The starting design was a 65-residue minibinder modelled against a DUF4303 domain-containing protein from Paenibacillus. These structures and outcomes are all computed, and no experiment has tested them.

Target sequence: MKPTQEIEALTAEIADVARTSFRTLFENGERYYYCTLFTTGEGHAPSISAWSWEALEREAARQGEESGTPGSTIAELIKWSYADSPYCCFRDENFDDVKQLFMEVLPLRNLKLTNGIVNLIRG

Starting binder: MWRIAVFIAEDEDGDRYLVVRIIRDDDGEVSVDEESSRLPDDMEDLEEALELMAELFVRVVLLLQ

The two are predicted to dock like this:
């Protein structure tokens, strides 16, 4: 099978899962200014995260109270951080099938050139 | 090791951006590469925006493999 077909199928599955997950999150009525697909390395399926203005205000106030740092300062520090969001990895179980598809696609690419692939990426 | 985030962000003026951020962390030495593009003001279709995010995410992951 041509790699393009596998890539297109993976893309469609990620889009479908992300769409469902974000639509569910958005039903809480908050105003979202940030939504993301992210991963932390090779072979991991993406997860989603998001920030609403309401969630940012709540989290910044919480961290500010704990640290003694003004909430407005904390808000600027975490405003664009997917990992600091209370919505990080929302409905991550929805990505279980995507994880399987990633494993099927990625082992073919990693098989023969582990050191060479690392050097190419870094070089 | 690398980490990637592909996101849509809205600033205080309501302008929307599609952003790719690649973070490399080699034993505590962190570097960040970022590219952004302004989304059209009339892009109101959430499905289209999510499809762009997914497509870009996959392309970047494959490039870094």

The binder's first strand paired with the target's sheet, with I4, V6, I8 and E10 making backbone hydrogen bonds to target T39, L37, C35 and Y33. Its helix lay against the sheet and the target helix carrying T11, A15, R19 and R23. Each variant below mutated the incumbent, the best binder up to that point.

## Variant 1: E47D and L50I

The helix mutations E47D and L50I scored above the start and were carried forward. Binder E47 had formed a salt bridge with target R23, whereas the shorter aspartate bridged both R19 and R23. I50 kept the leucine's contacts with target R19 and F22 and added A15 and A18. Either the charge pairing or the broader packing could explain the gain.

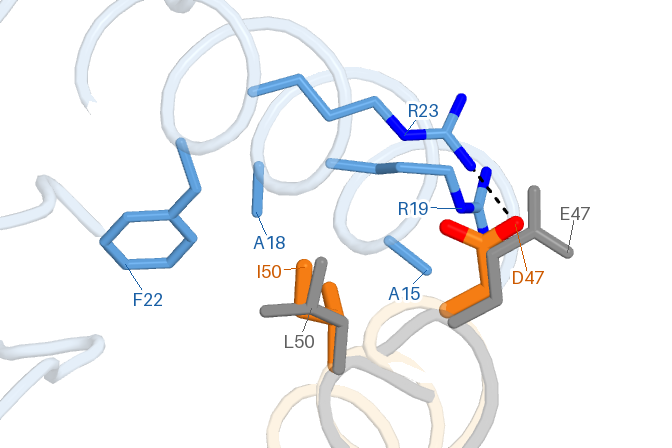
L50I and E47D near target A15, A18, R19, F22 and R23, with old side chains gray, new ones orange and target residues blue. Throughout, dashed lines are the polar contacts of just the one model drawn; the text follows the consensus of the predictions, so the two can differ.

## Variant 2: D47A and V58A

D47A and V58A, also in the helix, ranked worse than the incumbent. A58 still touched target T11, but A47 lost both salt bridges and had no stable partner. Removing the acid was the likelier cause, though it was not tested alone.

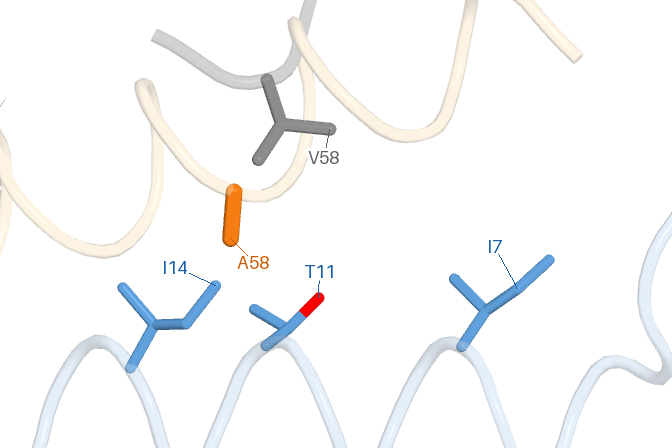
V58A near target I7, T11 and I14.

## Variant 3: E10V

At the end of the first strand, E10V had a positive predicted effect and was kept. Like glutamate, valine hydrogen-bonded through its backbone to target Y33 and packed against it. Binder E35 also gained a hydrogen bond to the target's N119 backbone. Valine's preference for strands may have steadied the pairing.

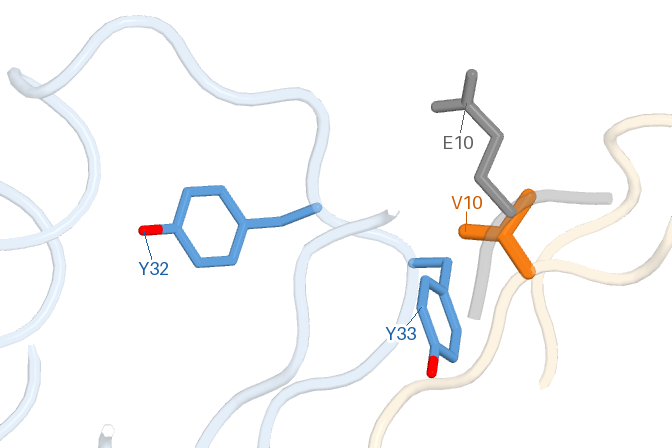
E10V beside target Y32 and Y33.

## Variant 4: V6K

V6K, midway along that strand, scored far below the incumbent. Valine had made backbone hydrogen bonds to target T36 and L37, but with lysine the binder could not be placed reliably. A long, charged side chain was probably hard to accommodate within the paired sheet.

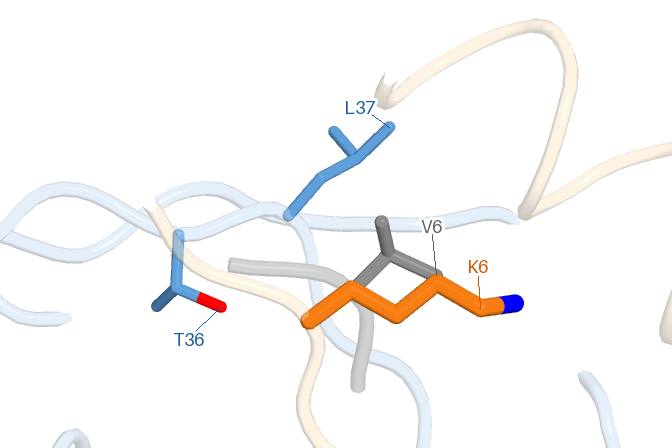
V6K beside target T36 and L37.

## Variant 5: A9L

The strand mutation A9L ranked worse. Both side chains packed against target W80, so the extra bulk found no new partner. Binder D33 and E35 lost their contacts with target I117 and N119, perhaps reflecting a small adjustment to fit the leucine.

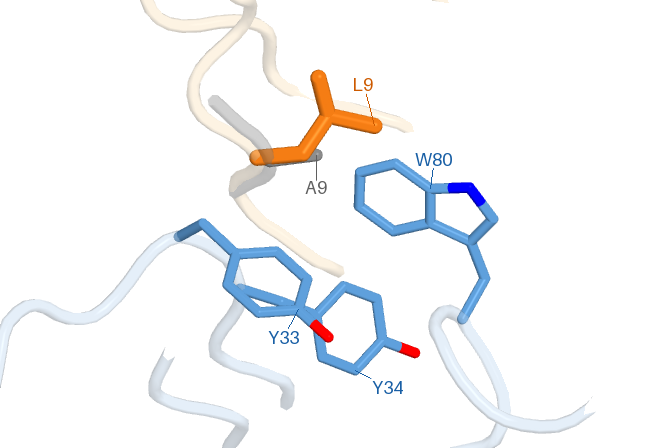
A9L near target Y33, Y34 and W80.

## Variant 6: V61W

For V61W, late in the helix, the predicted effect was negative. Valine had nestled among target F102, L106 and L108; tryptophan traded L108 for G43. Binder W2 also lost target L111 and L113, and I4 lost a hydrogen bond to T39, suggesting that the ring crowded the neighbouring strand.

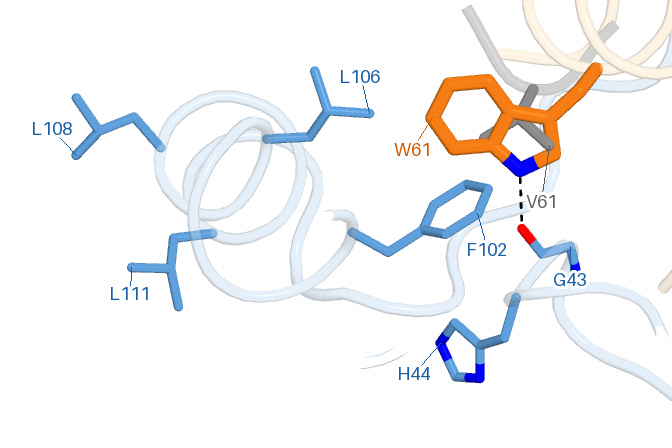
V61W near target G43, H44, F102, L106, L108 and L111.

## Variant 7: V6Q and F7W

Together, the strand mutations V6Q and F7W ranked far worse. Binder V6 had bonded to target T36 and L37, and F7 had rested on Y34 and T36, but the variant's placement was too uncertain to assign contacts. Glutamine may have posed a problem like lysine's, although the larger ring could also have been responsible.

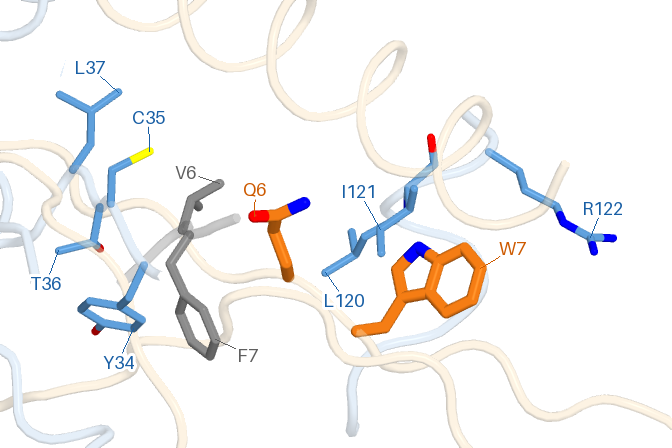
F7W and V6Q laid onto the earlier design's pose, near target Y34, C35, T36 and L37.

## Variant 8: A5W

A5W, in the first strand, scored far below the incumbent. Tryptophan kept alanine's contact with target Y82 and added F38, while binder E35 lost hydrogen bonds to the target's N119 and L120 backbone. The added packing apparently did not repay the cost of fitting so large a ring.

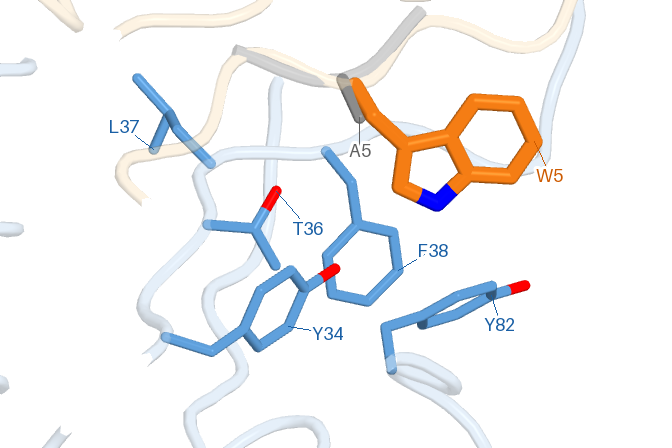
A5W near target Y34, T36, F38 and Y82.

## Variant 9: I4V and L62R

I4V in the strand and L62R in the helix ranked better, giving a new incumbent. V4 preserved isoleucine's hydrogen bonds and packing with target T39. R62 kept target L106 and also reached I7, plausibly through its long aliphatic stem. Binder W2 moved from target L111 and L113 to H44, which also gained a hydrogen bond with binder Q65. Neither mutation could be credited separately.

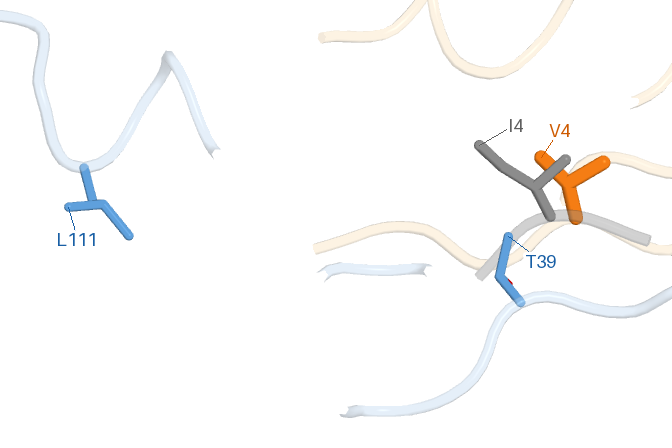
I4V near target T39 and L111.

## Variant 10: A5V and V6A

The predicted effect of the adjacent strand mutations A5V and V6A was strongly negative. V5 added target F38 to its Y82 contact, while A6 kept the backbone pairing with L37 but lost the bond to T36. In the helix, M53 lost target C35 and T36, and F57 lost F102. Shifting bulk from one face of the strand to the other may have loosened the helix's packing.

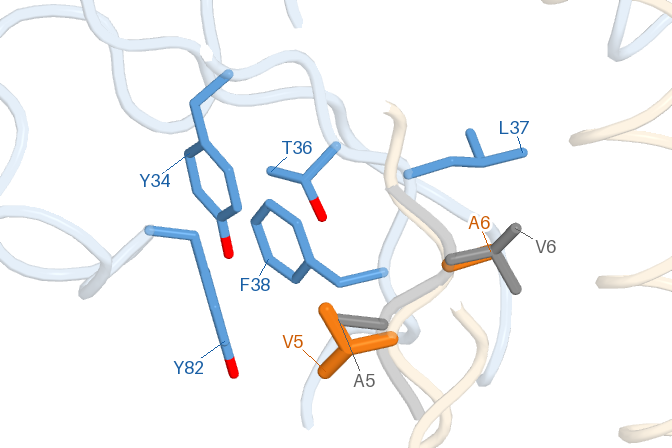
A5V and V6A near target Y34, T36, L37, F38 and Y82.

## Variant 11: V6A and I8L

V6A with I8L ranked about level with the incumbent and was not kept. This time A6 retained the bonds to both target T36 and L37, and L8 paired with and packed on C35 as isoleucine had. Alanine was therefore tolerable at position 6 in this context.

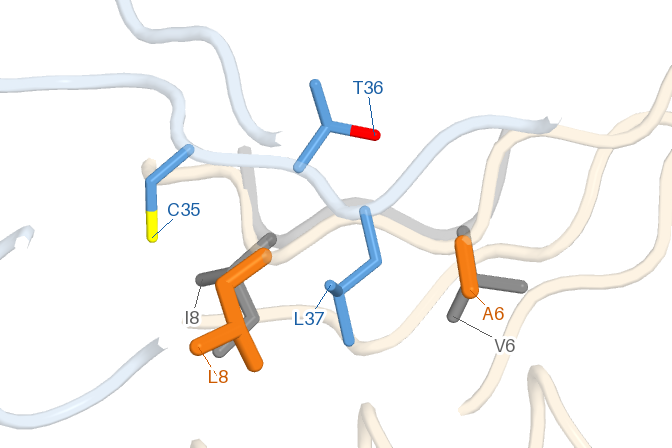
V6A and I8L beside target C35, T36 and L37.

## Variant 12: E51L

In the helix, E51L made little predicted difference, and the incumbent stayed. Glutamate had only grazed target A15, and leucine merely brushed T11, A15 and R19. The position seemed too peripheral for a hydrophobic side chain to matter.

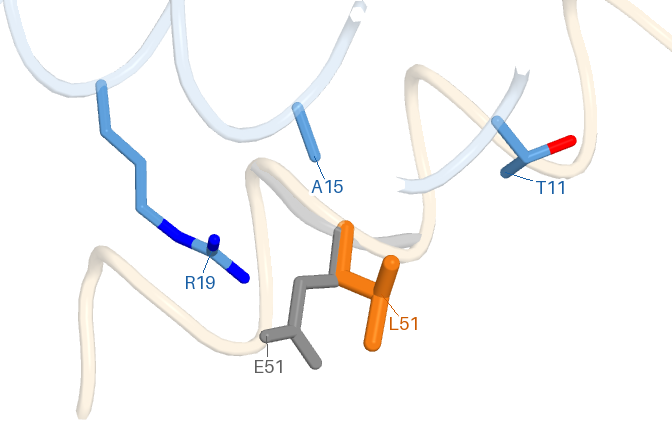
E51L near target T11, A15 and R19.

## Variant 13: W2I and R3E

At the start of the strand, W2I and R3E scored below the incumbent. Position 2 exchanged target H44 for L111 and a backbone bond to G41, while E3 hydrogen-bonded to target Y82 as arginine had. Binder Q65 lost its bond to target H44, and V4 lost one to T39. Those losses may have outweighed the new contacts.

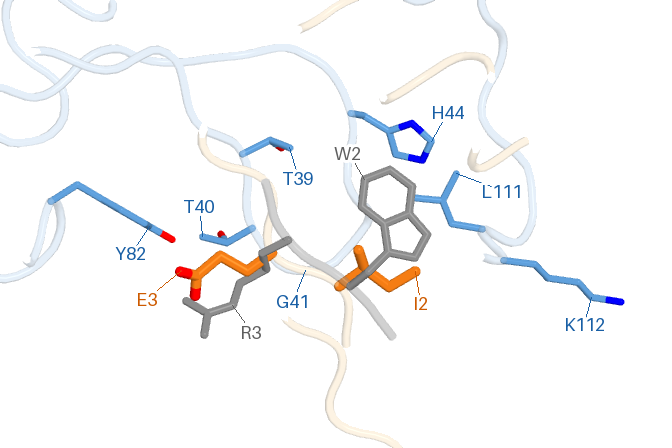
W2I and R3E near target T39, G41, H44, Y82 and L111.

## Variant 14: R3H and I8E

The strand mutations R3H and I8E ranked far worse. The binder shifted on the target: H3 lost the hydrogen bond to target Y82, and E8 left its pairing with C35 to touch L113. Placing a charge in a hydrophobic strand position was a plausible cause, though R3H may have contributed.

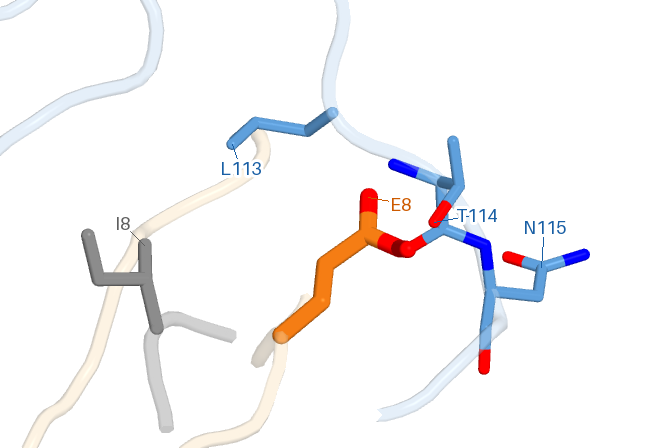
I8E near target L113, T114 and N115, with the old binder laid onto the new pose.

## Variant 15: A5V and M53Q

A5V with the helix mutation M53Q scored about the same and was not adopted. V5 touched only target Y82, like alanine. Methionine had packed on target C35, T36 and L37; glutamine kept L37 and hydrogen-bonded to the C35 backbone, perhaps offsetting the lost packing. A5V and V6A had now each been tolerated with another partner, suggesting that their combination was the trouble in variant 10.

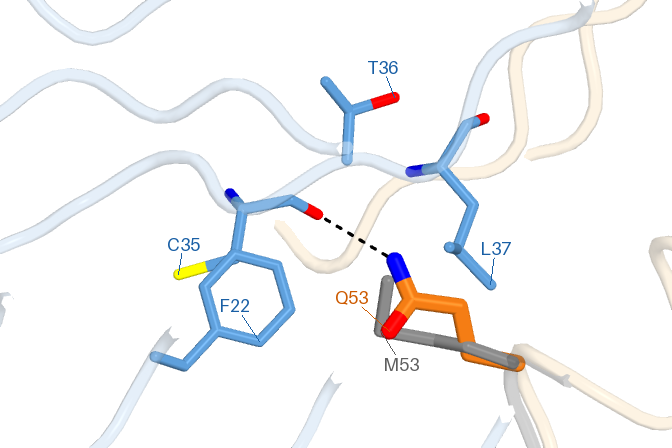
M53Q near target F22, C35, T36 and L37.

## Variant 16: I8Y and V58P

I8Y in the strand and V58P in the helix had a strongly negative predicted effect. Y8 kept its backbone bond to target C35 but lost the packing there. P58 added target L10 and I14 to T11, yet proline lacks the amide hydrogen that a helix needs. Either helix strain or a poorly fitting tyrosine could have been responsible.

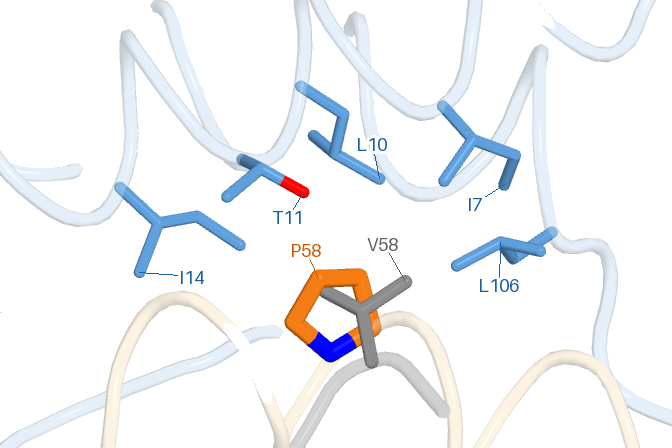
V58P near target I7, L10, T11, I14 and L106.

## Variant 17: W2T and A54W

W2T in the strand and A54W in the helix scored far below the incumbent, and no dependable binding pose emerged. Binder W2 had rested on target H44, and A54 had sat against I14 and A15. Tryptophan probably could not fit between the helices, although the loss of W2 confounded that reading.

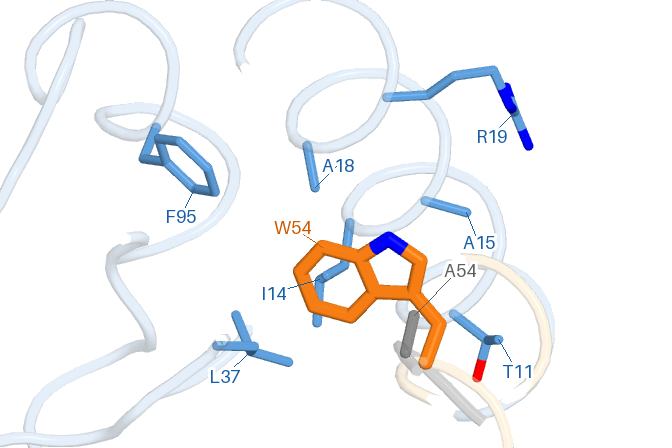
A54W near target T11, I14, A15, A18 and L37.

## Variant 18: W2K and F7Y

The strand mutations W2K and F7Y ranked far worse. Y7 kept phenylalanine's contacts with target Y34 and T36, but K2 left H44 and only skimmed T39 through E42. Binder V4 lost its packing on target T39, and Q65 its bond to H44. The contacts pointed toward the missing tryptophan, without clearing the added hydroxyl.

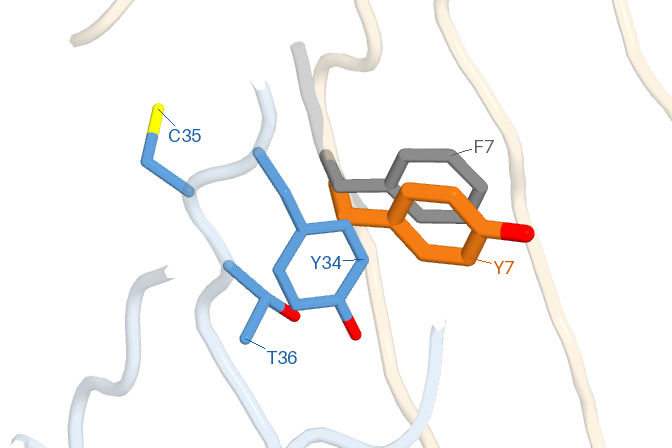
F7Y beside target Y34, C35 and T36.

## What the target wants

The best design was variant 9, carrying I4V, E10V, E47D, L50I and L62R. It ranked far better than the start and had a confidently predicted interface.

Final binder: MWRVAVFIAVDEDGDRYLVVRIIRDDDGEVSVDEESSRLPDDMEDLDEAIELMAELFVRVVRLLQ

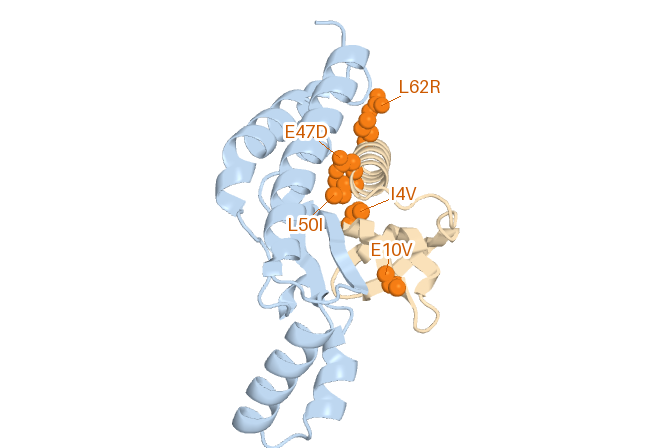
The final complex, with the target pale blue, the binder pale orange and side chains differing from the start as orange spheres.

The predictions favored a strand paired with target Y33 through T39, with compact aliphatic side chains at binder positions 4, 6, 8 and 10. They favored small residues at 5 and 9, facing target Y82 and W80. W2 against target H44 and F7 against Y34 and T36 looked worth keeping, though neither was mutated alone.

In the helix, the favored design placed aspartate at 47 between target R19 and R23, isoleucine at 50, alanine at 54, valine at 58 and 61, and arginine at 62. Binder F57, never mutated, packed broadly across target L37, F38, T39, P46 and F102. Positions 51 and 53 showed some latitude.

The predictions disfavored lysine at 6, leucine at 9, tryptophan at 5 or 61, and A5V combined with V6A. Paired mutations also argued, less directly, against removing the acid at 47, or introducing glutamine at 6, glutamate or tyrosine at 8, tryptophan at 54 or proline at 58.